# Shaping a minibinder for an HxlR-family regulator

The target was a transcriptional regulator of the HxlR family from Chitinophaga. Its binding site was a mostly helical surface, with a hydrophobic patch bordered by charged side chains. The starting design was a three-helix minibinder of 64 residues.

Target sequence: MKQTIPTKYTYCPVEHVTAIAGSRWKLIIVYVLRERTMRFGQLHAIVGDISAKVLTNCLRELEADEVLVRHAISPSRVEYSLTEKGRELVPILVELVKWDKKFFPAAVEKVA

Starting binder: QLSNVEALFLLFVADADPDIEVTEAMYNRMKRAVERVAAKAGDDDVGAWLLEKLRRLRRRLRRQ

In silico complex, binder last:
């Protein structure tokens, strides 16, 4: 009865959180999609510094986690929008930014 | 200090939440990131959408 969950061989329960919150591309994708549905090229223009392959992988992973939905409107038009799960991430991200600003308030003004 | 994508992320958050204050230096960095996207977007309405967020933020900054 004193058997605890074997932690060294189990999946980390925060792996999804780390995989999403540790990727600035995924965070901005989620934030952008809260306001409007986007096509791939629109998202790529916004996240700009990554290859189309990296963006495709980010979108595929977010779709697999059911954070967004891929809408194949036609063979030539694919759009992305947030699920309810994805929309619930947005206020959490806002609170993380507020936390960061509270404890690192002069980051831009700091002489680095 | 901020990358382009970090600057855009902060713009989205600050536009949505007026409690998040932005310095003039951060605003200027956001402006450069938006101008880069607008140039890349061409005729797409994404550039116009981002420029309007900048205009809203600039008005907030001037009221400080």

Nothing here was measured in the lab: every structure and every effect on binding is a computational prediction.

At the start, the binder's first helix lay against target Ile28, Tyr31, Val32, Ile46 and Val97. Its second helix touched target Ala45 and Ile46, and its third reached Glu35, Arg36 and Met38. A script chose the swaps, applying each set to the best design so far, the incumbent.

## N4Q + V13I

This pair was predicted to be helpful and became the incumbent. In the first helix, binder Asn4 had only grazed target Asp49, whereas the longer Gln4 hydrogen-bonded to the backbone of target Ala45 and Ile46. Binder Ile13 kept valine's contact with target Val97 but not with Tyr31, and binder Leu8 picked up target Ile28. The glutamine's reach is a plausible explanation, although neither swap was tested alone.

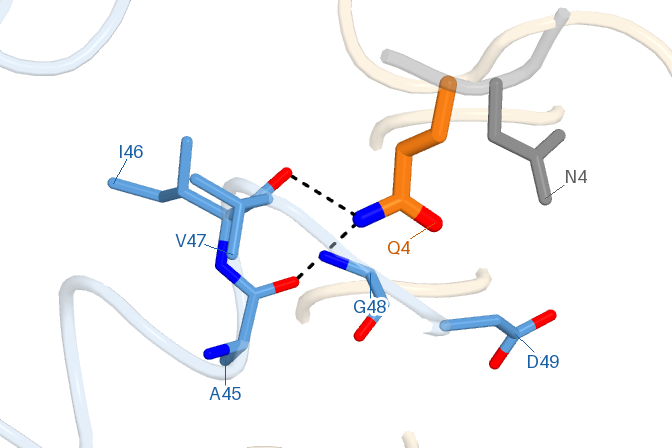
N4Q near target Ala45, Ile46 and Asp49, with the old side chain in gray, the new one in orange and target residues in blue. Each close-up shows one of several predicted models, with close polar atoms joined by dashes; the description keeps to bonds found in a majority of the models.

## L8F + I20Y

These aromatic swaps were predicted to be harmless, and the incumbent stayed. Binder Phe8 touched target Ile46 but lost leucine's contact with Ile28. In the loop after the first helix, Tyr20 only brushed target Lys101, against which isoleucine had packed. Binder Leu10 gained that lysine, while binder Lys40 lost target Ala45 and Gly48. Extra bulk brought no evident benefit.

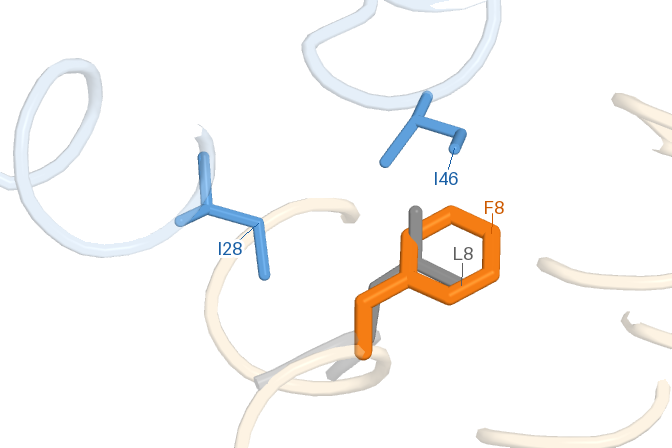
L8F beside target Ile28 and Ile46.

## V5A + A41M

Predicted binding was about the same with V5A + A41M, so neither was kept. Shrinking binder Val5 gave up target Arg24 and Ile28, leaving Val47. In the second helix, Met41 packed against target Gln42 and Ala45, where alanine had hardly reached. Gains and losses may have cancelled, or both may have mattered little.

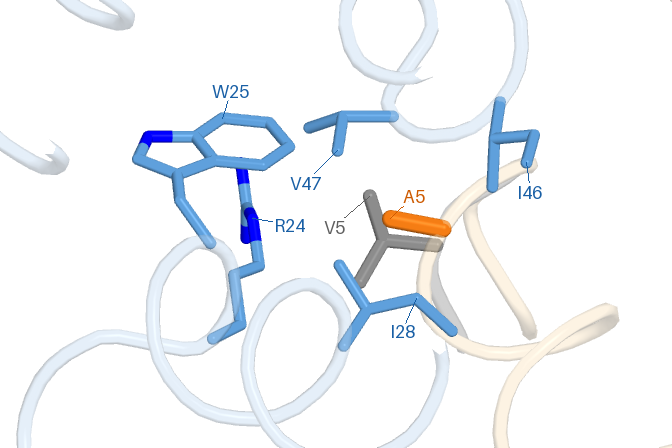
V5A among target Arg24, Trp25, Ile28, Ile46 and Val47.

## Q4W + E21W + W49A

This design was a far poorer predicted binder and was dropped. It could not be placed on the target with confidence, so only the old contacts offer clues. Binder Gln4 had supplied backbone hydrogen bonds, loop residue Glu21 had skimmed target Lys101, and Trp49 in the third helix had covered target Val32, Glu35, Arg36 and Met38. Alanine could not span that surface, but the loss of the glutamine may have been costly too.

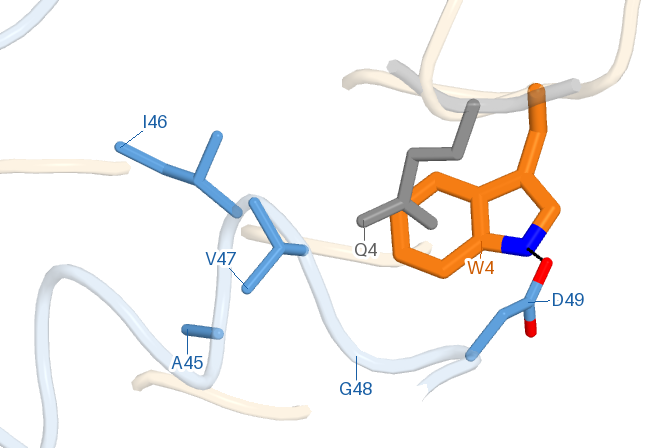
Q4W beside the target stretch from Ala45 to Asp49.

## F12L + A41L

The two leucines made a better predicted binder, which took over as incumbent. In the first helix, Leu12 retained phenylalanine's contacts with target Tyr31 and Val32 while giving up Ile28. Binder Leu41 packed against target Gln42 and Ala45, probably filling space that alanine had left open. Methionine had made the same contacts without a net gain, though with a different partner swap, so the credit cannot be assigned to either leucine.

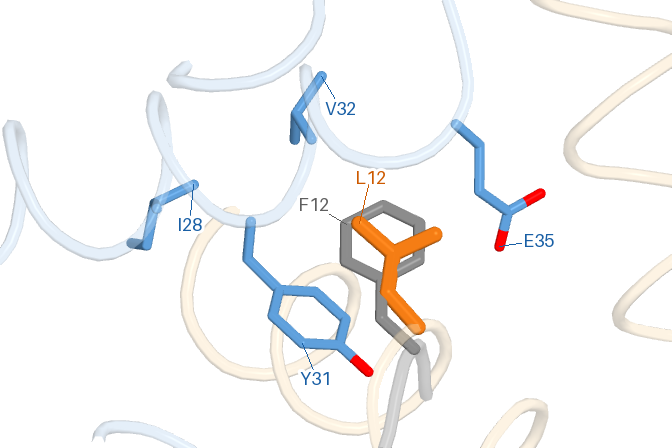
F12L facing target Ile28, Tyr31, Val32 and Glu35.

## D19E + K40R

Both swaps preserved charge, and together they were predicted to be harmless. The longer Glu19 in the binder's loop formed a salt bridge with target Lys98, and binder Arg40 rested on target Ala45 just as lysine had. Exposed salt bridges compete with water, which may explain why this one added little. The incumbent stood.

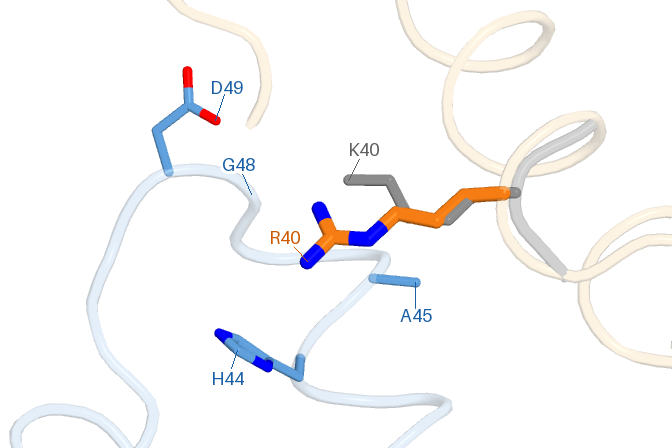
K40R near target His44, Ala45, Gly48 and Asp49.

## T23S + K40R

Pairing K40R with T23S also left predicted binding essentially unchanged, and the pair was not kept. Without threonine's methyl group, binder loop residue 23 retained only a faint contact with target Glu109. Binder Arg40 again lay on target Ala45. A salt bridge appeared between the binder's own Arg36 and target Asp49, with no net benefit.

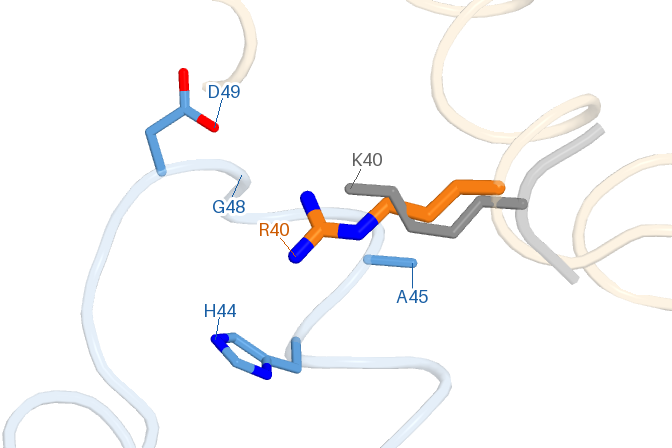
K40R with target His44, Ala45, Gly48 and Asp49 alongside.

## L8F + E21R

This combination was predicted to be harmful and was set aside. Binder Phe8 touched target Ile46 as leucine had, and Arg21, like glutamate, only grazed target Lys101. Binder Ile20 lost its contact with target Lys98. Since L8F had been tolerated in an earlier design, the likelier cause was a positive charge placed near the target's lysines, although that remains an inference.

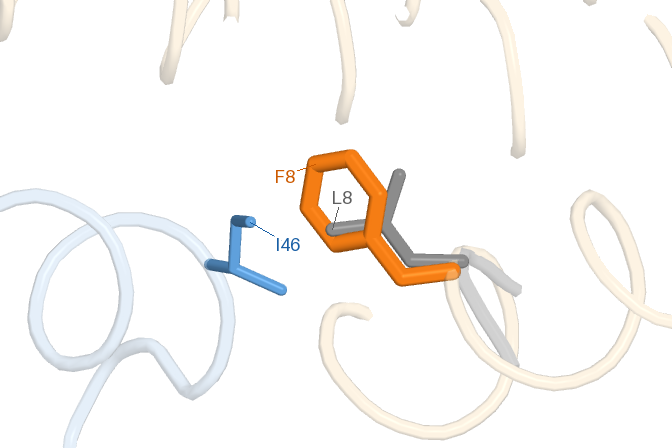
L8F next to target Ile46.

## Q4E + L12R + D19G

A far poorer predicted binder resulted, leaving the incumbent in place. Binder Glu4 lost the hydrogen bonds to the backbone of target Ala45 and Ile46; unlike glutamine, a charged glutamate side chain cannot donate them. Binder Arg12 lay against target Tyr31, Val32 and Ile46, bringing a charge into hydrophobic surroundings. Gly19 had no stable target contact, and binder Trp49 lost its hydrogen bond to target Glu35. Either new charge could plausibly have done much of the damage.

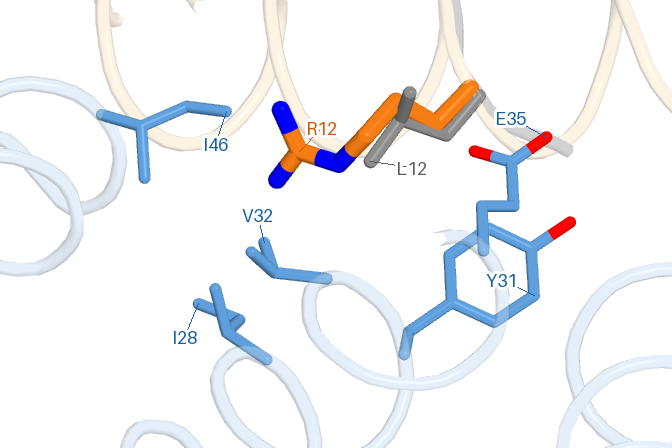
L12R amid target Ile28, Tyr31, Val32, Glu35 and Ile46.

## M26F + W49L

These swaps were predicted to be harmful and were discarded. In the second helix, Phe26 kept methionine's contact with target Val108. Binder Trp49 had packed against target Glu35, Arg36 and Met38 and hydrogen-bonded to Glu35, but Leu49 reached only Arg36. Leucine has neither the broad ring nor the NH group of tryptophan, making position 49 the likelier source of the loss.

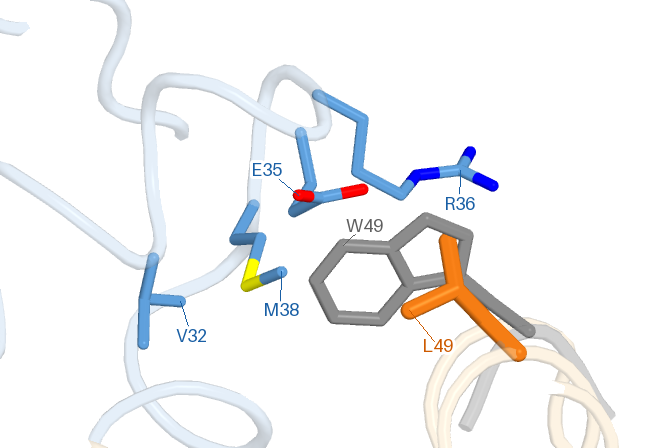
W49L opposite target Val32, Glu35, Arg36 and Met38.

## L12M + A25E

The predictions treated this pair as harmless, and the incumbent remained. Binder Met12 covered target Tyr31 and Val32 as leucine had, suggesting that a flexible hydrophobic chain served about as well. Binder position 25, in the second helix, made no lasting target contact as either alanine or glutamate.

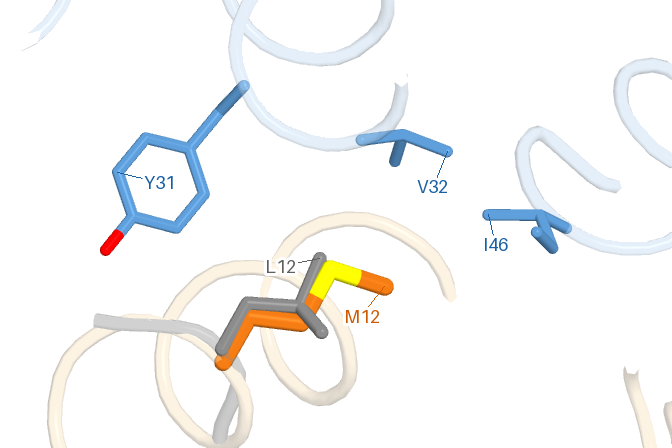
L12M against target Tyr31, Val32 and Ile46.

## A25V + M26L

Little changed in predicted binding with A25V + M26L, and neither swap was carried forward. Binder Val25 stayed clear of the target, while Leu26 only brushed target Val108, against which methionine had packed. That contact apparently contributed little.

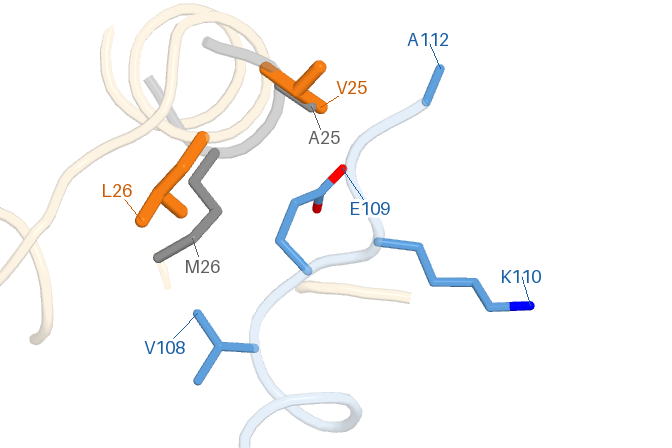
M26L and A25V near target Val108, Glu109, Lys110 and Ala112.

## L12I + V37L

Though conservative, these swaps gave a poorer predicted binder and were dropped. Binder Ile12 held target Tyr31 but lost Val32. In the second helix, Leu37 kept valine's contacts with target Ala45 and Ile46, yet binder Val46 lost its own contact with Ile46. Isoleucine branches close to the backbone and may have fitted less well, or the larger residue 37 may have crowded its neighbour.

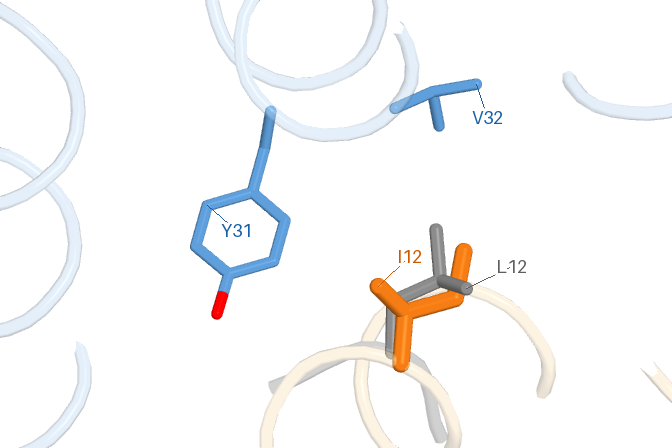
L12I beside target Tyr31 and Val32.

## D17H + V37A

D17H + V37A was predicted to be harmful, so the incumbent held. In the binder's loop, His17 traded aspartate's salt bridge with target Lys98 for packing against Val94, and binder Asp19 took over the lysine. Binder Ala37 lost target Ile46 and scarcely reached Ala45. With the salt bridge replaced, the lost hydrophobic packing may have mattered more, but the two effects were not separated.

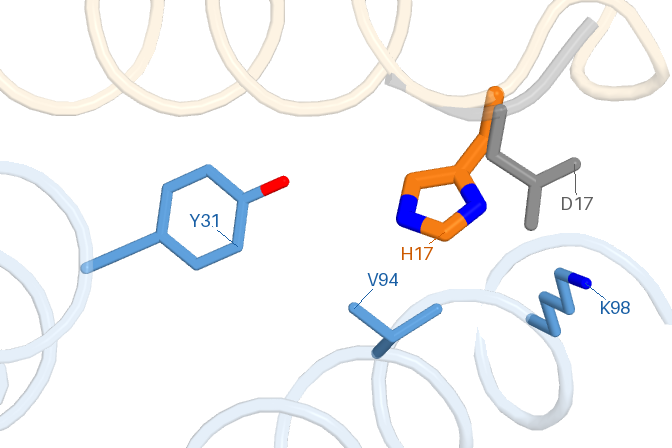
D17H near target Tyr31, Val94 and Lys98.

## S3P + V5G + K40R

These three swaps were predicted to be helpful and gave a new incumbent. Binder Pro3, just before the first helix, lightly touched target Arg24 and Asp49. Gly5 surrendered valine's packing on target Trp25, Ile28 and Val47 but formed a backbone-to-backbone hydrogen bond with Val47. Binder Glu6 gained target Ile28, and Arg40 now hydrogen-bonded to target His44 as well as packing on it and Ala45.

Removing the side chain at position 5 perhaps let the helix approach more closely. K40R had brought no gain in two earlier pairings, so any contribution from it probably depended on the accompanying swaps.

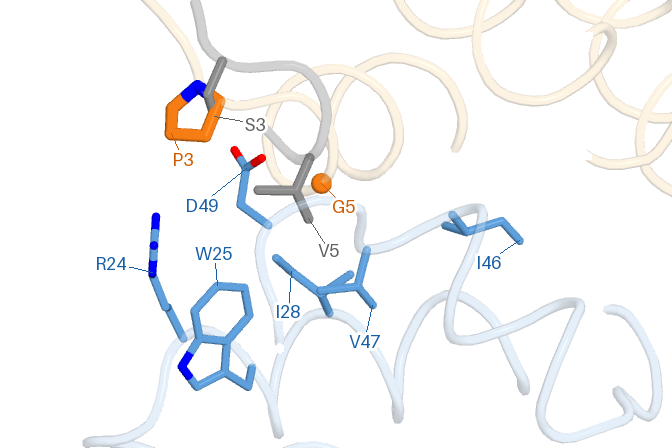
V5G and S3P near target Arg24, Trp25, Ile28, Val47 and Asp49.

## E6F + F9Y

This design was a poorer predicted binder and was not kept. In the first helix, Phe6 lost glutamate's salt bridge with target Arg24 and most of its contact with Ile28. Binder Tyr9 kept phenylalanine's contacts with target Ile28, Tyr31 and Val97 and added Leu27. The missing salt bridge could explain the result, as could a polar hydroxyl entering a hydrophobic patch.

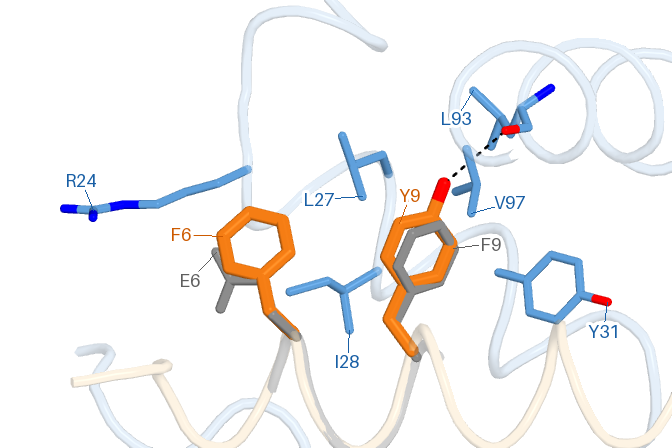
F9Y and E6F among target Arg24, Leu27, Ile28, Tyr31, Leu93 and Val97.

## What this target wants from a binder

The best design overall carried S3P + N4Q + V5G + F12L + V13I + K40R + A41L. It was a far better predicted binder than the start, with a confidently modelled interface.

Final binder: QLPQGEALFLLLIADADPDIEVTEAMYNRMKRAVERVAARLGDDDVGAWLLEKLRRLRRRLRRQ

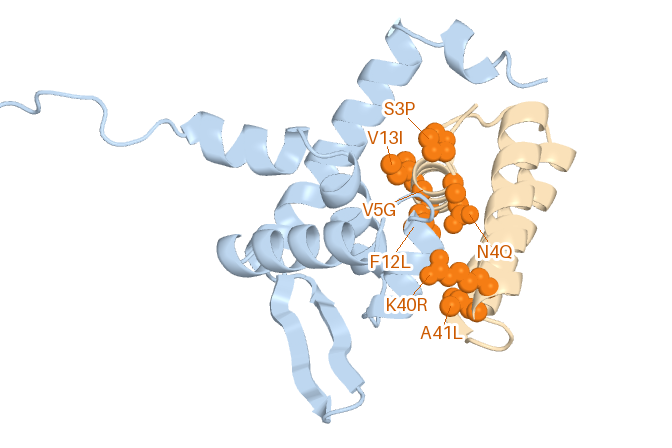
The final complex, with the target in pale blue, the binder in pale orange and side chains that differ from the start as orange spheres.

Because swaps came in groups, the lessons for single positions are inferences. The predictions favored a hydrophobic first-helix face, with binder Leu8, Phe9, Leu12 and Ile13 covering target Ile28, Tyr31, Val32, Ile46 and Val97. Position 12 suited leucine or methionine. At the start of that helix, they favored Gln4 and Gly5, which hydrogen-bonded to the target backbone from Ala45 to Val47.

Around target Gln42, His44, Ala45 and Ile46, the favored arrangement was binder Val37, Arg40 and Leu41, with both larger and smaller residues at 37 appearing in poorer designs. On the third helix, binder Trp49 offered a broad ring and a hydrogen bond to target Glu35. Acidic residues at binder positions 6 and 17 complemented target Arg24 and Lys98. Binder Asp44, Asp45, Val46 and Lys53 also made contacts but were never varied.

The predictions argued against charge or a branch near the backbone at binder position 12, losing the glutamine at 4, shrinking Trp49, and placing a positive residue near target Lys101. Changes at peripheral binder positions 23 and 25 appeared to matter little.